Nanobody mutations at a site on a Streptomyces DUF2716 protein

A tryptophan on a loop is the most distinctive residue of this site on the target, a DUF2716 domain-containing protein from Streptomyces. The site also takes in several strands that present a histidine and a group of hydrophobic side chains. All structures and binding outcomes described here come from computation, and none has been measured.

Target sequence: MTTTRGQLEWLPEPGTFWHVEASLHFDAVLISRHLGLKVIEHLGDRCGAIICDAWSRMLFFLTPPDSTMGWDERETNACGPSTFVAVPPLGAPEHLLHWAREPDEERLFTEAEALRRAIRQTIAVTLGPRTEHFG

Starting nanobody sequence: EVQLVESGGGVVQPGGSLRLSCVASRIFSLGSLMAWYRQTPGNQRDWLATISFFGGTAYADSVKGRFTVSRDNAKNTVYLQMNSLRPEDTALYYCRDELTGYWGQGTLVTVSS

Structure prediction before any mutation:
């Protein structure tokens, strides 16, 4: 038994939820569940861990720490310094905050640029061209 | 770990209004789920309303249309606006962090008959 499993010190003990400061261990990109499920399809095997907030119908894609600086993608929000993210335990029930994709040593994070491209592709197909008014 | 402090309780006549506040000791997490409950002596705590970090809400049928939950994330505060109060709304009101299970100390609301 190695100590590498203990390197996920931000992963809650079974049966508990933790509030974790972003940027220390990960950043996160938030998108609606509807769009996020399509983003997963575009990412394929490059998709890292994903938290699902069933109540808000949101997905939180985990990305490397500090990877969301200057994030400005349509229909998304980024979580970096000075924010906290609720993290579920492994096996949390699906009607609560839970893992849509559990942390995996080989693919813990979705890389920010891959995620950005997948989001742009999803939005272009799903929502069509951006419409803006000059007010 | 997180402390929750309710305030705003008091005595009000039937048909009146009160606004309760619940202040958290730290900033709310993305994914936080906060709720209001109430309890009368000898009974279980009854769920009233829930609000997600992004403002999604749900209400118990007994208060739907009369109570409104809201939040100000910049102030680490969740509110319960209670309108059209009835004697049966008399209770100790608690806020709760639904993910961690932590409760506030409660604030008393009395609706005079």
């Amino acid at each position: 038994m190695t100590t590498t499993r203990g390197q996920l010190e931000w992963l809650p003990e079974p049966g508990t939820f933790w509030h974790v400061e972003a940027s220390l261990h990960f950043d996160a990109v938030l998108i609606s569940r509807h769009l996020g499920l399509k983003v997963i399809e575009h990412l394929g095997d490059r998709c890292g861990a994903i938290i699902c907030d069933a109540w808000s119908r949101m997905l939180f894609f985990l990305t490397p720490p500090d990877s969301t600086m200057g994030w400005d993608e349509r229909e998304t929000n980024a979580c970096g310094p000075s924010t906290f993210v609720a993290v579920p335990p492994l096996g949390a029930p699906e009607h609560l905050l839970h893992w849509a994709r559990e942390p995996d040593e080989e693919r813990l994070f979705t890389e920010a640029e891959a995620l950005r491209r997948a989001i742009r592709q999803t939005i272009a197909v799903t929502l069509g061209p951006r419409t803006e008014h000059f007010g | 770990e997180v402390q929750l402090v309710e305030s705003g309780g008091g005595v009000v006549q039937p048909g009146g209004s009160l606004r309760l506040s619940c202040v958290a000791s730290r900033i709310f997490s993305l994914g936080s789920l906060m709720a209001w409950y109430r309890q009368t002596p000898g009974n279980q705590r009854d769920w009233l309303a829930t609000i997600s970090f992004f403002g999604g809400t749900a209400y118990a049928d007994s208060v739907k249309g009369r109570f409104t939950v809201s939040r100000d994330n910049a102030k680490n505060t969740v509110y319960l606006q209670m309108n059209s109060l009835r004697p049966e709304d008399t209770a100790l009101y608690y806020c709760r962090d639904e993910l961690t299970g932590y409760w506030g100390q409660g604030t008393l609301v009395t609706v005079s008959s």

Residues are numbered sequentially along each chain, without an antibody numbering scheme. In the starting model, the binder's CDR1 lies against target His19 and the strand from Phe84 to Ala86. Binder Leu33, Thr50, Ser52 and Ala58 gather around the target's Trp55, while Leu99 in CDR3 meets target Phe17 and Leu97. Each variant is made from, and compared with, the working design, meaning the best one so far.

S29M changes a CDR1 serine that hydrogen-bonds to target His19 and rests against Phe84, Val85 and Ala86. The mutation is predicted to be strongly deleterious and is dropped. The model cannot place this variant reliably, so there are no new contacts to read, but methionine is probably too long for the space.

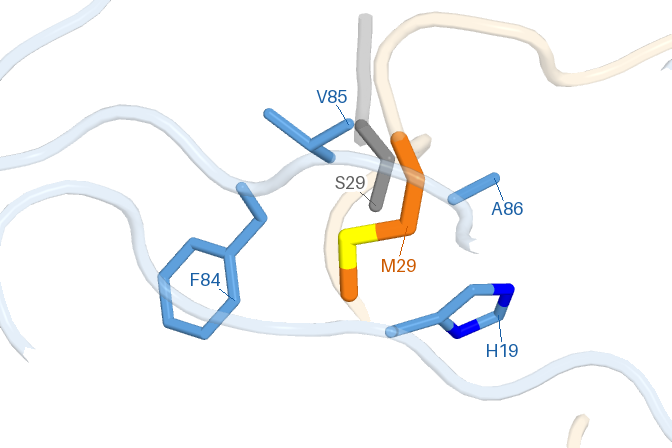
S29M is shown with the old side chain in gray, the new one in orange, and target His19, Phe84, Val85 and Ala86 in blue. Here and below, any dashes link polar atoms that lie close in one sampled model; the description keeps to bonds found in a majority of the models.

L30V shortens the neighboring CDR1 leucine, which touches the target's Leu30 and Cys79 and forms main-chain hydrogen bonds with Phe84 and Ala86. This variant comes out ahead in the prediction and becomes the working design. Valine keeps those contacts and adds target Phe60, which binder Phe54 now also reaches. Its compact, beta-branched shape may suit both the strand-like backbone pairing and the hydrophobic surface.

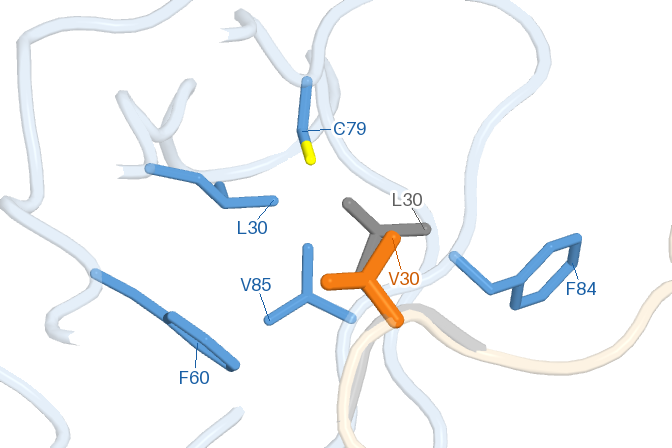
L30V is shown with target Leu30, Phe60, Cys79, Phe84 and Val85.

In CDR2, S52G removes a side chain that leans on target Trp55 and hydrogen-bonds to Ser56. The change is expected to help, and it is carried forward. Gly52 only grazes Trp55 and binder Phe54 loses target Phe60, but the backbone of binder Gly56 gains a hydrogen bond to Trp55. Glycine may let the loop settle more comfortably around the tryptophan.

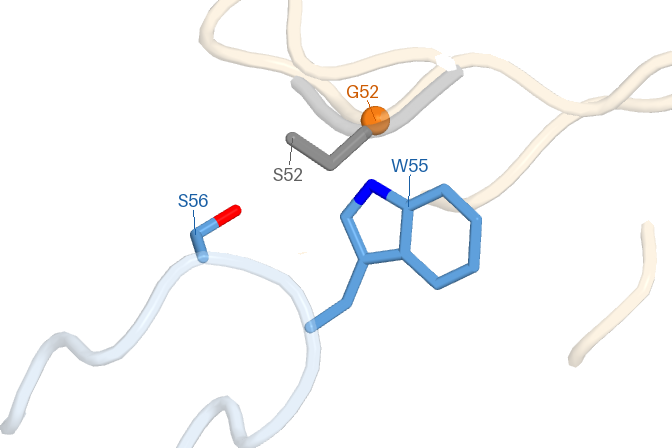
S52G appears beside target Trp55 and Ser56.

S29A takes the hydroxyl off binder Ser29, which bonds to target His19 and sits against the Phe84 to Ala86 strand. The prediction is neutral, so the working design keeps serine. Alanine preserves the packing without the hydrogen bond, suggesting that fit matters more here than the polar contact.

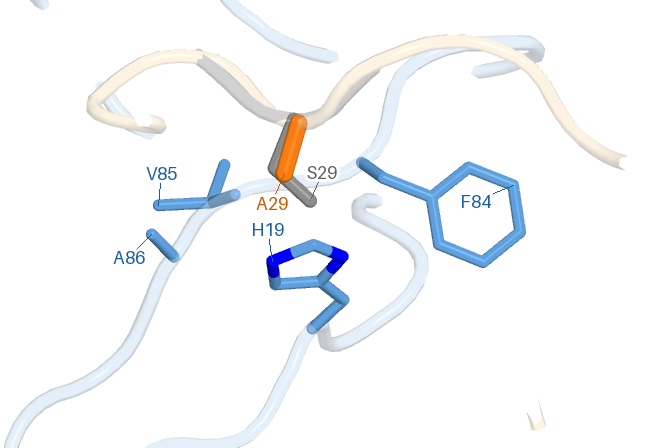
S29A is drawn with target His19, Phe84, Val85 and Ala86.

F54S replaces a CDR2 ring that lies against target Leu30, Ser56 and Met58. The variant ranks lower, and phenylalanine stays. Serine makes a backbone hydrogen bond to target Ser56 but gives up the packing, which probably leaves the hydrophobic leucine and methionine less well covered.

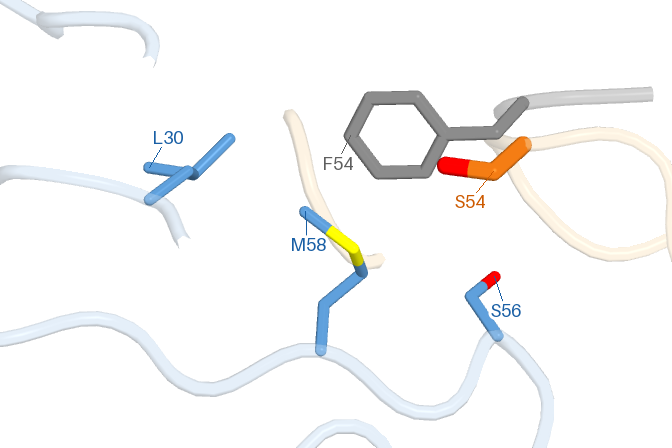
F54S is shown near target Leu30, Ser56 and Met58.

S29A, G56K and T100A come together in one variant. Beforehand, binder Ser29 contacts target His19 and the Phe84 strand, Gly56 in CDR2 bonds through its backbone to Trp55, and Thr100 in CDR3 touches His19. The combination is predicted to be beneficial, and all three mutations enter the working design. Ala29 retains its packing, while Ala100 only brushes target Phe17 and His19. Lys56 keeps the backbone bond, lies along Trp55 and adds a hydrogen bond to that residue's main chain, despite the like charge of nearby target Arg57. Since S29A alone is neutral, the lysine's contacts are a plausible source of the gain, but its effect cannot be separated from that of T100A.

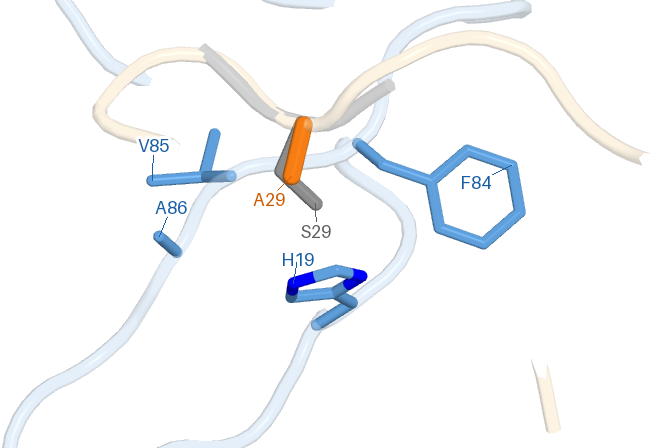
S29A, one of the three mutations, is shown with target His19, Phe84, Val85 and Ala86.

S32Y puts a large ring at a CDR1 position where serine makes only glancing contact with target Ala86. It scores below the working design and is set aside. Tyrosine finds no lasting partner, and binder Arg26 loses its contacts with target His19 and Phe84. The extra bulk may shift the rest of CDR1.

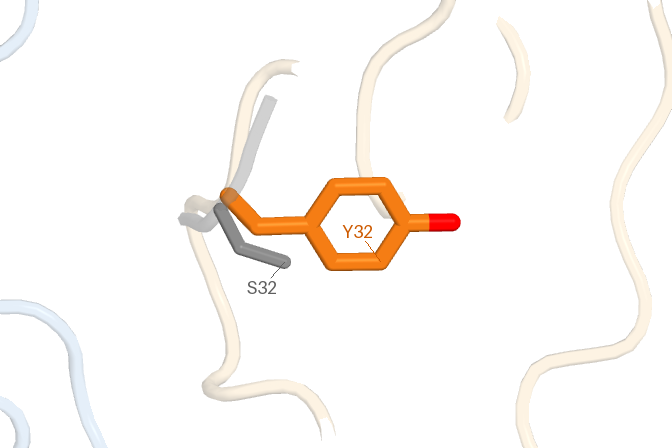
S32Y is shown with no target residue near enough to be drawn.

F53L alters a CDR2 phenylalanine that hardly meets the target, just skimming Ser56. The variant falls far behind in the prediction and is not kept. No dependable bound arrangement emerges, and the original contact does not explain so large a loss. The ring might support the shape of the binder's own loops.

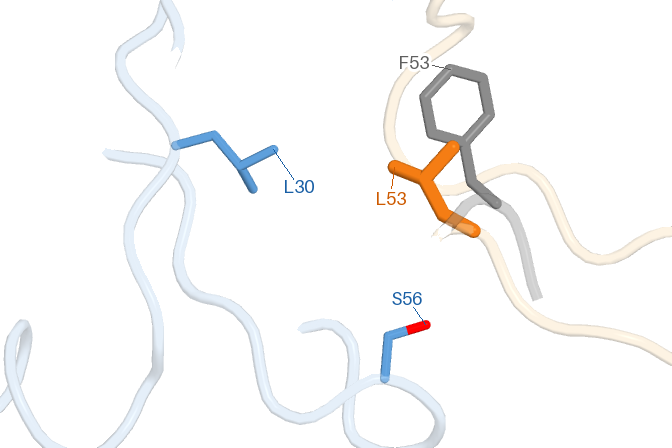
F53L appears with target Leu30 and Ser56.

A29S, V30I and K56D are applied jointly. Binder Ala29 sits against target His19 and the Phe84 strand, Val30 against Leu30, Phe60 and Cys79, and Lys56 along Trp55. Together they are expected to hurt, and none is retained. Ser29 regains its bond to His19 as binder Arg26 loses its own, and Ile30 keeps valine's partners. Asp56 holds only the backbone bond to Trp55. Losing the lysine's packing may contribute, though no mutation is isolated, and a negative charge gains no evident pairing with target Arg57.

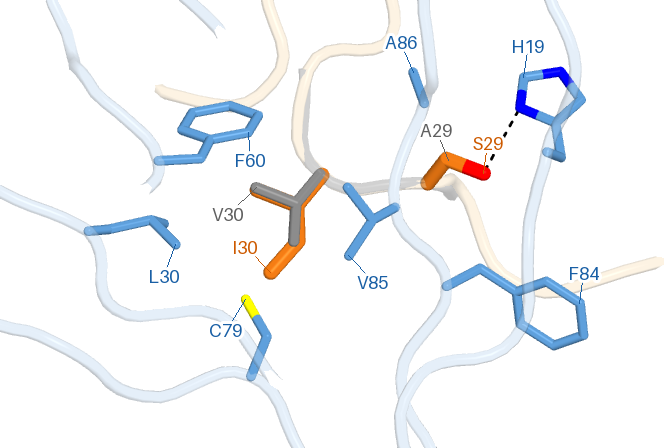
V30I and A29S are shown among target His19, Leu30, Phe60, Cys79 and Phe84 to Ala86.

A29L enlarges the binder alanine tucked against target His19, Phe84, Val85 and Ala86. It ranks far lower, so alanine remains. Leucine loses Val85, which binder Val30 picks up, and binder Arg26 parts from His19 and Phe84. Taken with the methionine result, this points to a space that admits only small side chains.

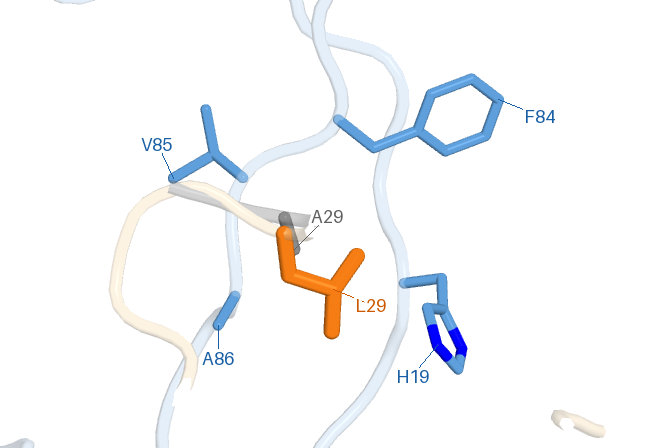
A29L is drawn against target His19, Phe84, Val85 and Ala86.

D97S removes the charge from a CDR3 aspartate that by now has only marginal contact with target His19. The mutation is predicted to be deleterious and is left out. Serine's contact is just as faint, and binder Arg26 stops packing against His19. The aspartate may therefore act indirectly, by helping to position the arginine.

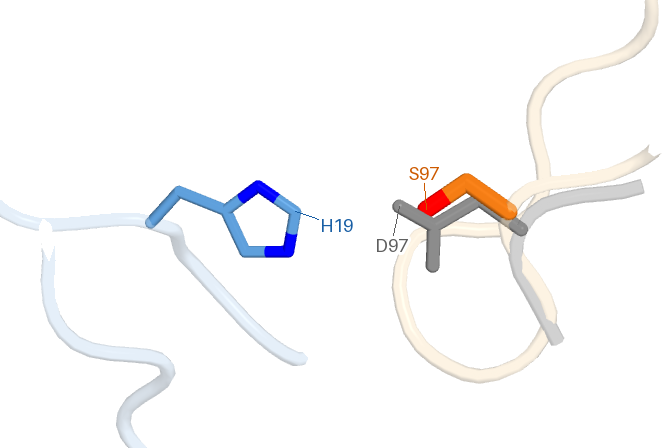
D97S is shown next to target His19.

V30N puts a polar amide in place of the binder valine that meets target Leu30, Phe60 and Cys79. The variant scores far below the working design and is discarded. Asparagine keeps the same neighbors and backbone pairing, and even adds a hydrogen bond to the main chain of target Phe84. That bond probably fails to repay the cost of taking an amide out of water and into hydrophobic surroundings.

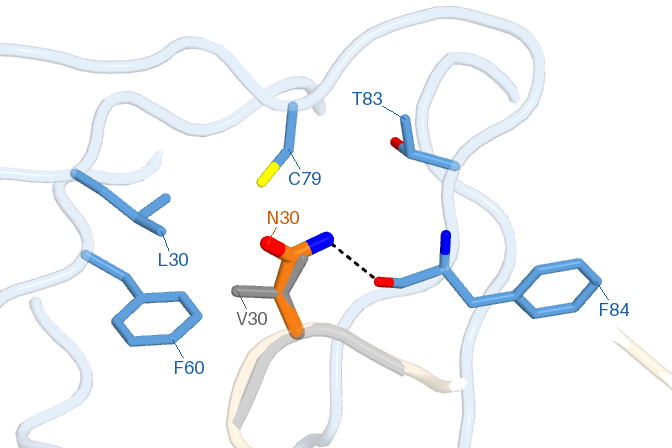
V30N appears with target Leu30, Phe60, Cys79, Thr83 and Phe84.

R26S, V30F and A58I span CDR1 and CDR2. Binder Arg26 bonds to target His19 and touches Phe84, Val30 occupies the patch around Phe60, and Ala58 meets Trp55. This variant comes out behind in the prediction, leaving the working design unchanged. Ser26 makes no persistent contact, Phe30 trades target Phe60 for Thr83, and Ile58 still meets Trp55. Binder Ile27 also loses target Thr83, and binder Phe54 loses Ser56. The missing arginine and crowding at position 30 are both plausible causes, but the three effects cannot be separated.

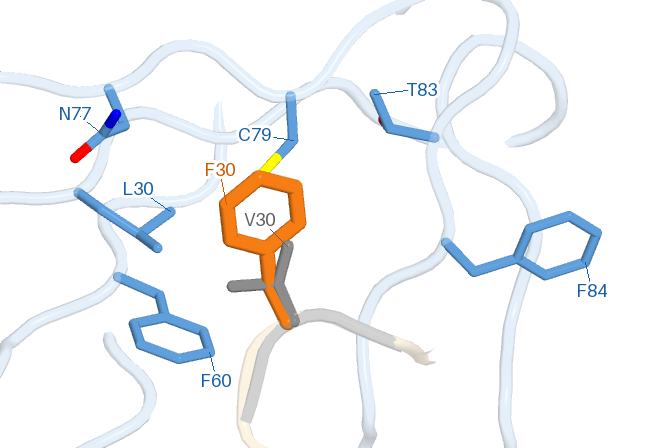
V30F is shown with target Leu30, Phe60, Asn77, Cys79, Thr83 and Phe84.

K56R exchanges the CDR2 lysine lying along target Trp55 for another long, positive residue. The swap is predicted to be neutral, and lysine stays. Arginine reproduces the packing and hydrogen bonds and is likewise close to target Arg57, so either side chain seems able to fill the role.

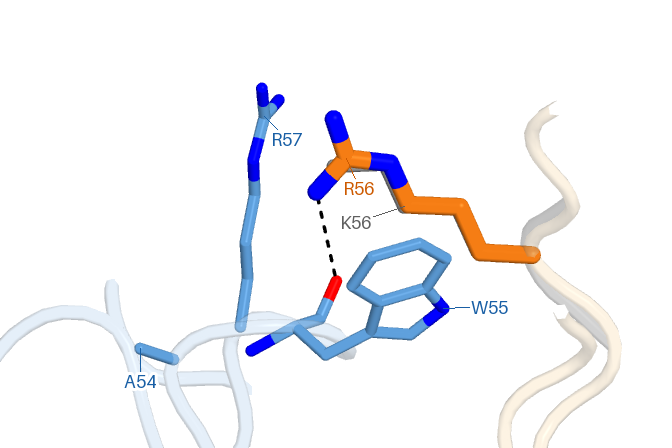
K56R is drawn beside target Ala54, Trp55 and Arg57.

V30L restores the starting residue where binder valine contacts target Leu30, Phe60 and Cys79. The reversion ranks lower and is not adopted. Leucine preserves the backbone pairing, but of those three side chains it touches only Cys79. This agrees with the earlier comparison and suggests that shape counts for more than hydrophobic size here.

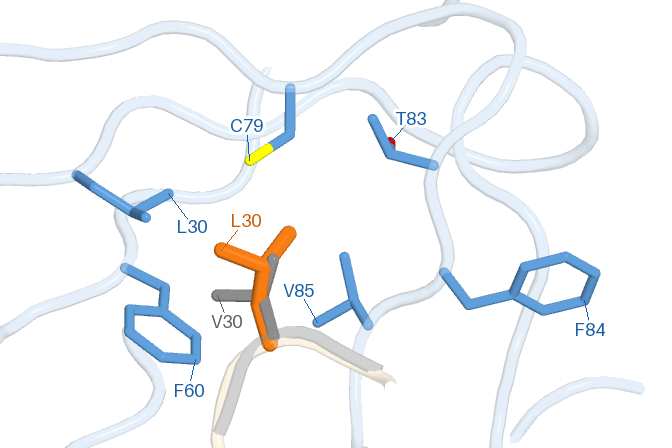
V30L is shown among target Leu30, Phe60, Cys79 and Thr83 to Val85.

G31F adds a ring to a CDR1 glycine that lies just within reach of target Asp53, Phe60, Ala86 and Leu97. It is expected to hurt greatly, and glycine is kept. The ring contacts target Leu30, Ile51, Asp53, Phe60, Val85 and Leu97, but binder Val30 loses Phe60 and Cys79. The new packing appears to come at the price of unseating the valine.

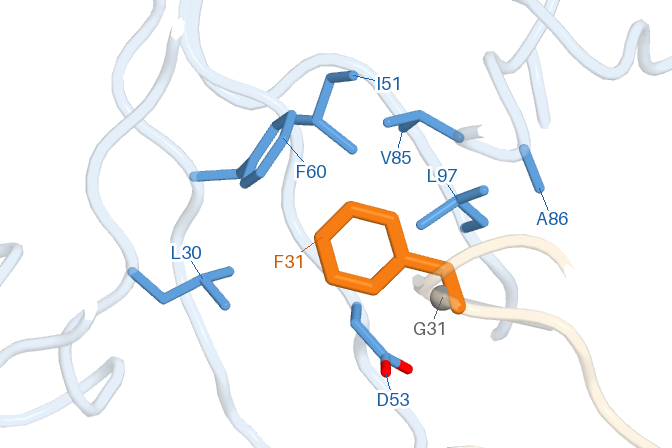
G31F appears with target Leu30, Ile51, Asp53, Phe60, Val85, Ala86 and Leu97.

The best design overall carries S29A, L30V, S52G, G56K and T100A. It ranks far higher than the starting nanobody in the prediction, and its interface is modelled with confidence.

Final sequence: EVQLVESGGGVVQPGGSLRLSCVASRIFAVGSLMAWYRQTPGNQRDWLATIGFFGKTAYADSVKGRFTVSRDNAKNTVYLQMNSLRPEDTALYYCRDELAGYWGQGTLVTVSS

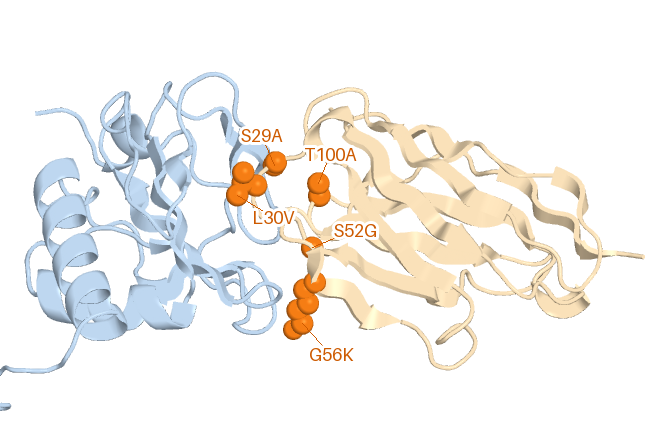
The whole final complex is shown with the target in pale blue, the binder in pale orange, and side chains that differ from the start as orange spheres.

The predictions favor a binder whose CDR1 pairs its backbone with target Phe84 and Ala86 and keeps the nearby side chains compact: alanine or serine at 29, valine at 30 and glycine at 31. Around target Trp55, they favor glycine at binder position 52, with lysine or arginine doing about equally well at 56, while Leu33, Thr50 and Ala58 supply further packing. Binder Phe54 covers target Leu30 and Met58, Arg26 engages His19, and Ile27 and Leu99 make hydrophobic contacts whose importance is untested. Binder Phe53 and Asp97 appear worth keeping despite their slight contact with the target. The models disfavor bulk at 29, 31 and 32, an amide or leucine at 30, and a small polar residue at 54, even where such a change brings new contacts or hydrogen bonds.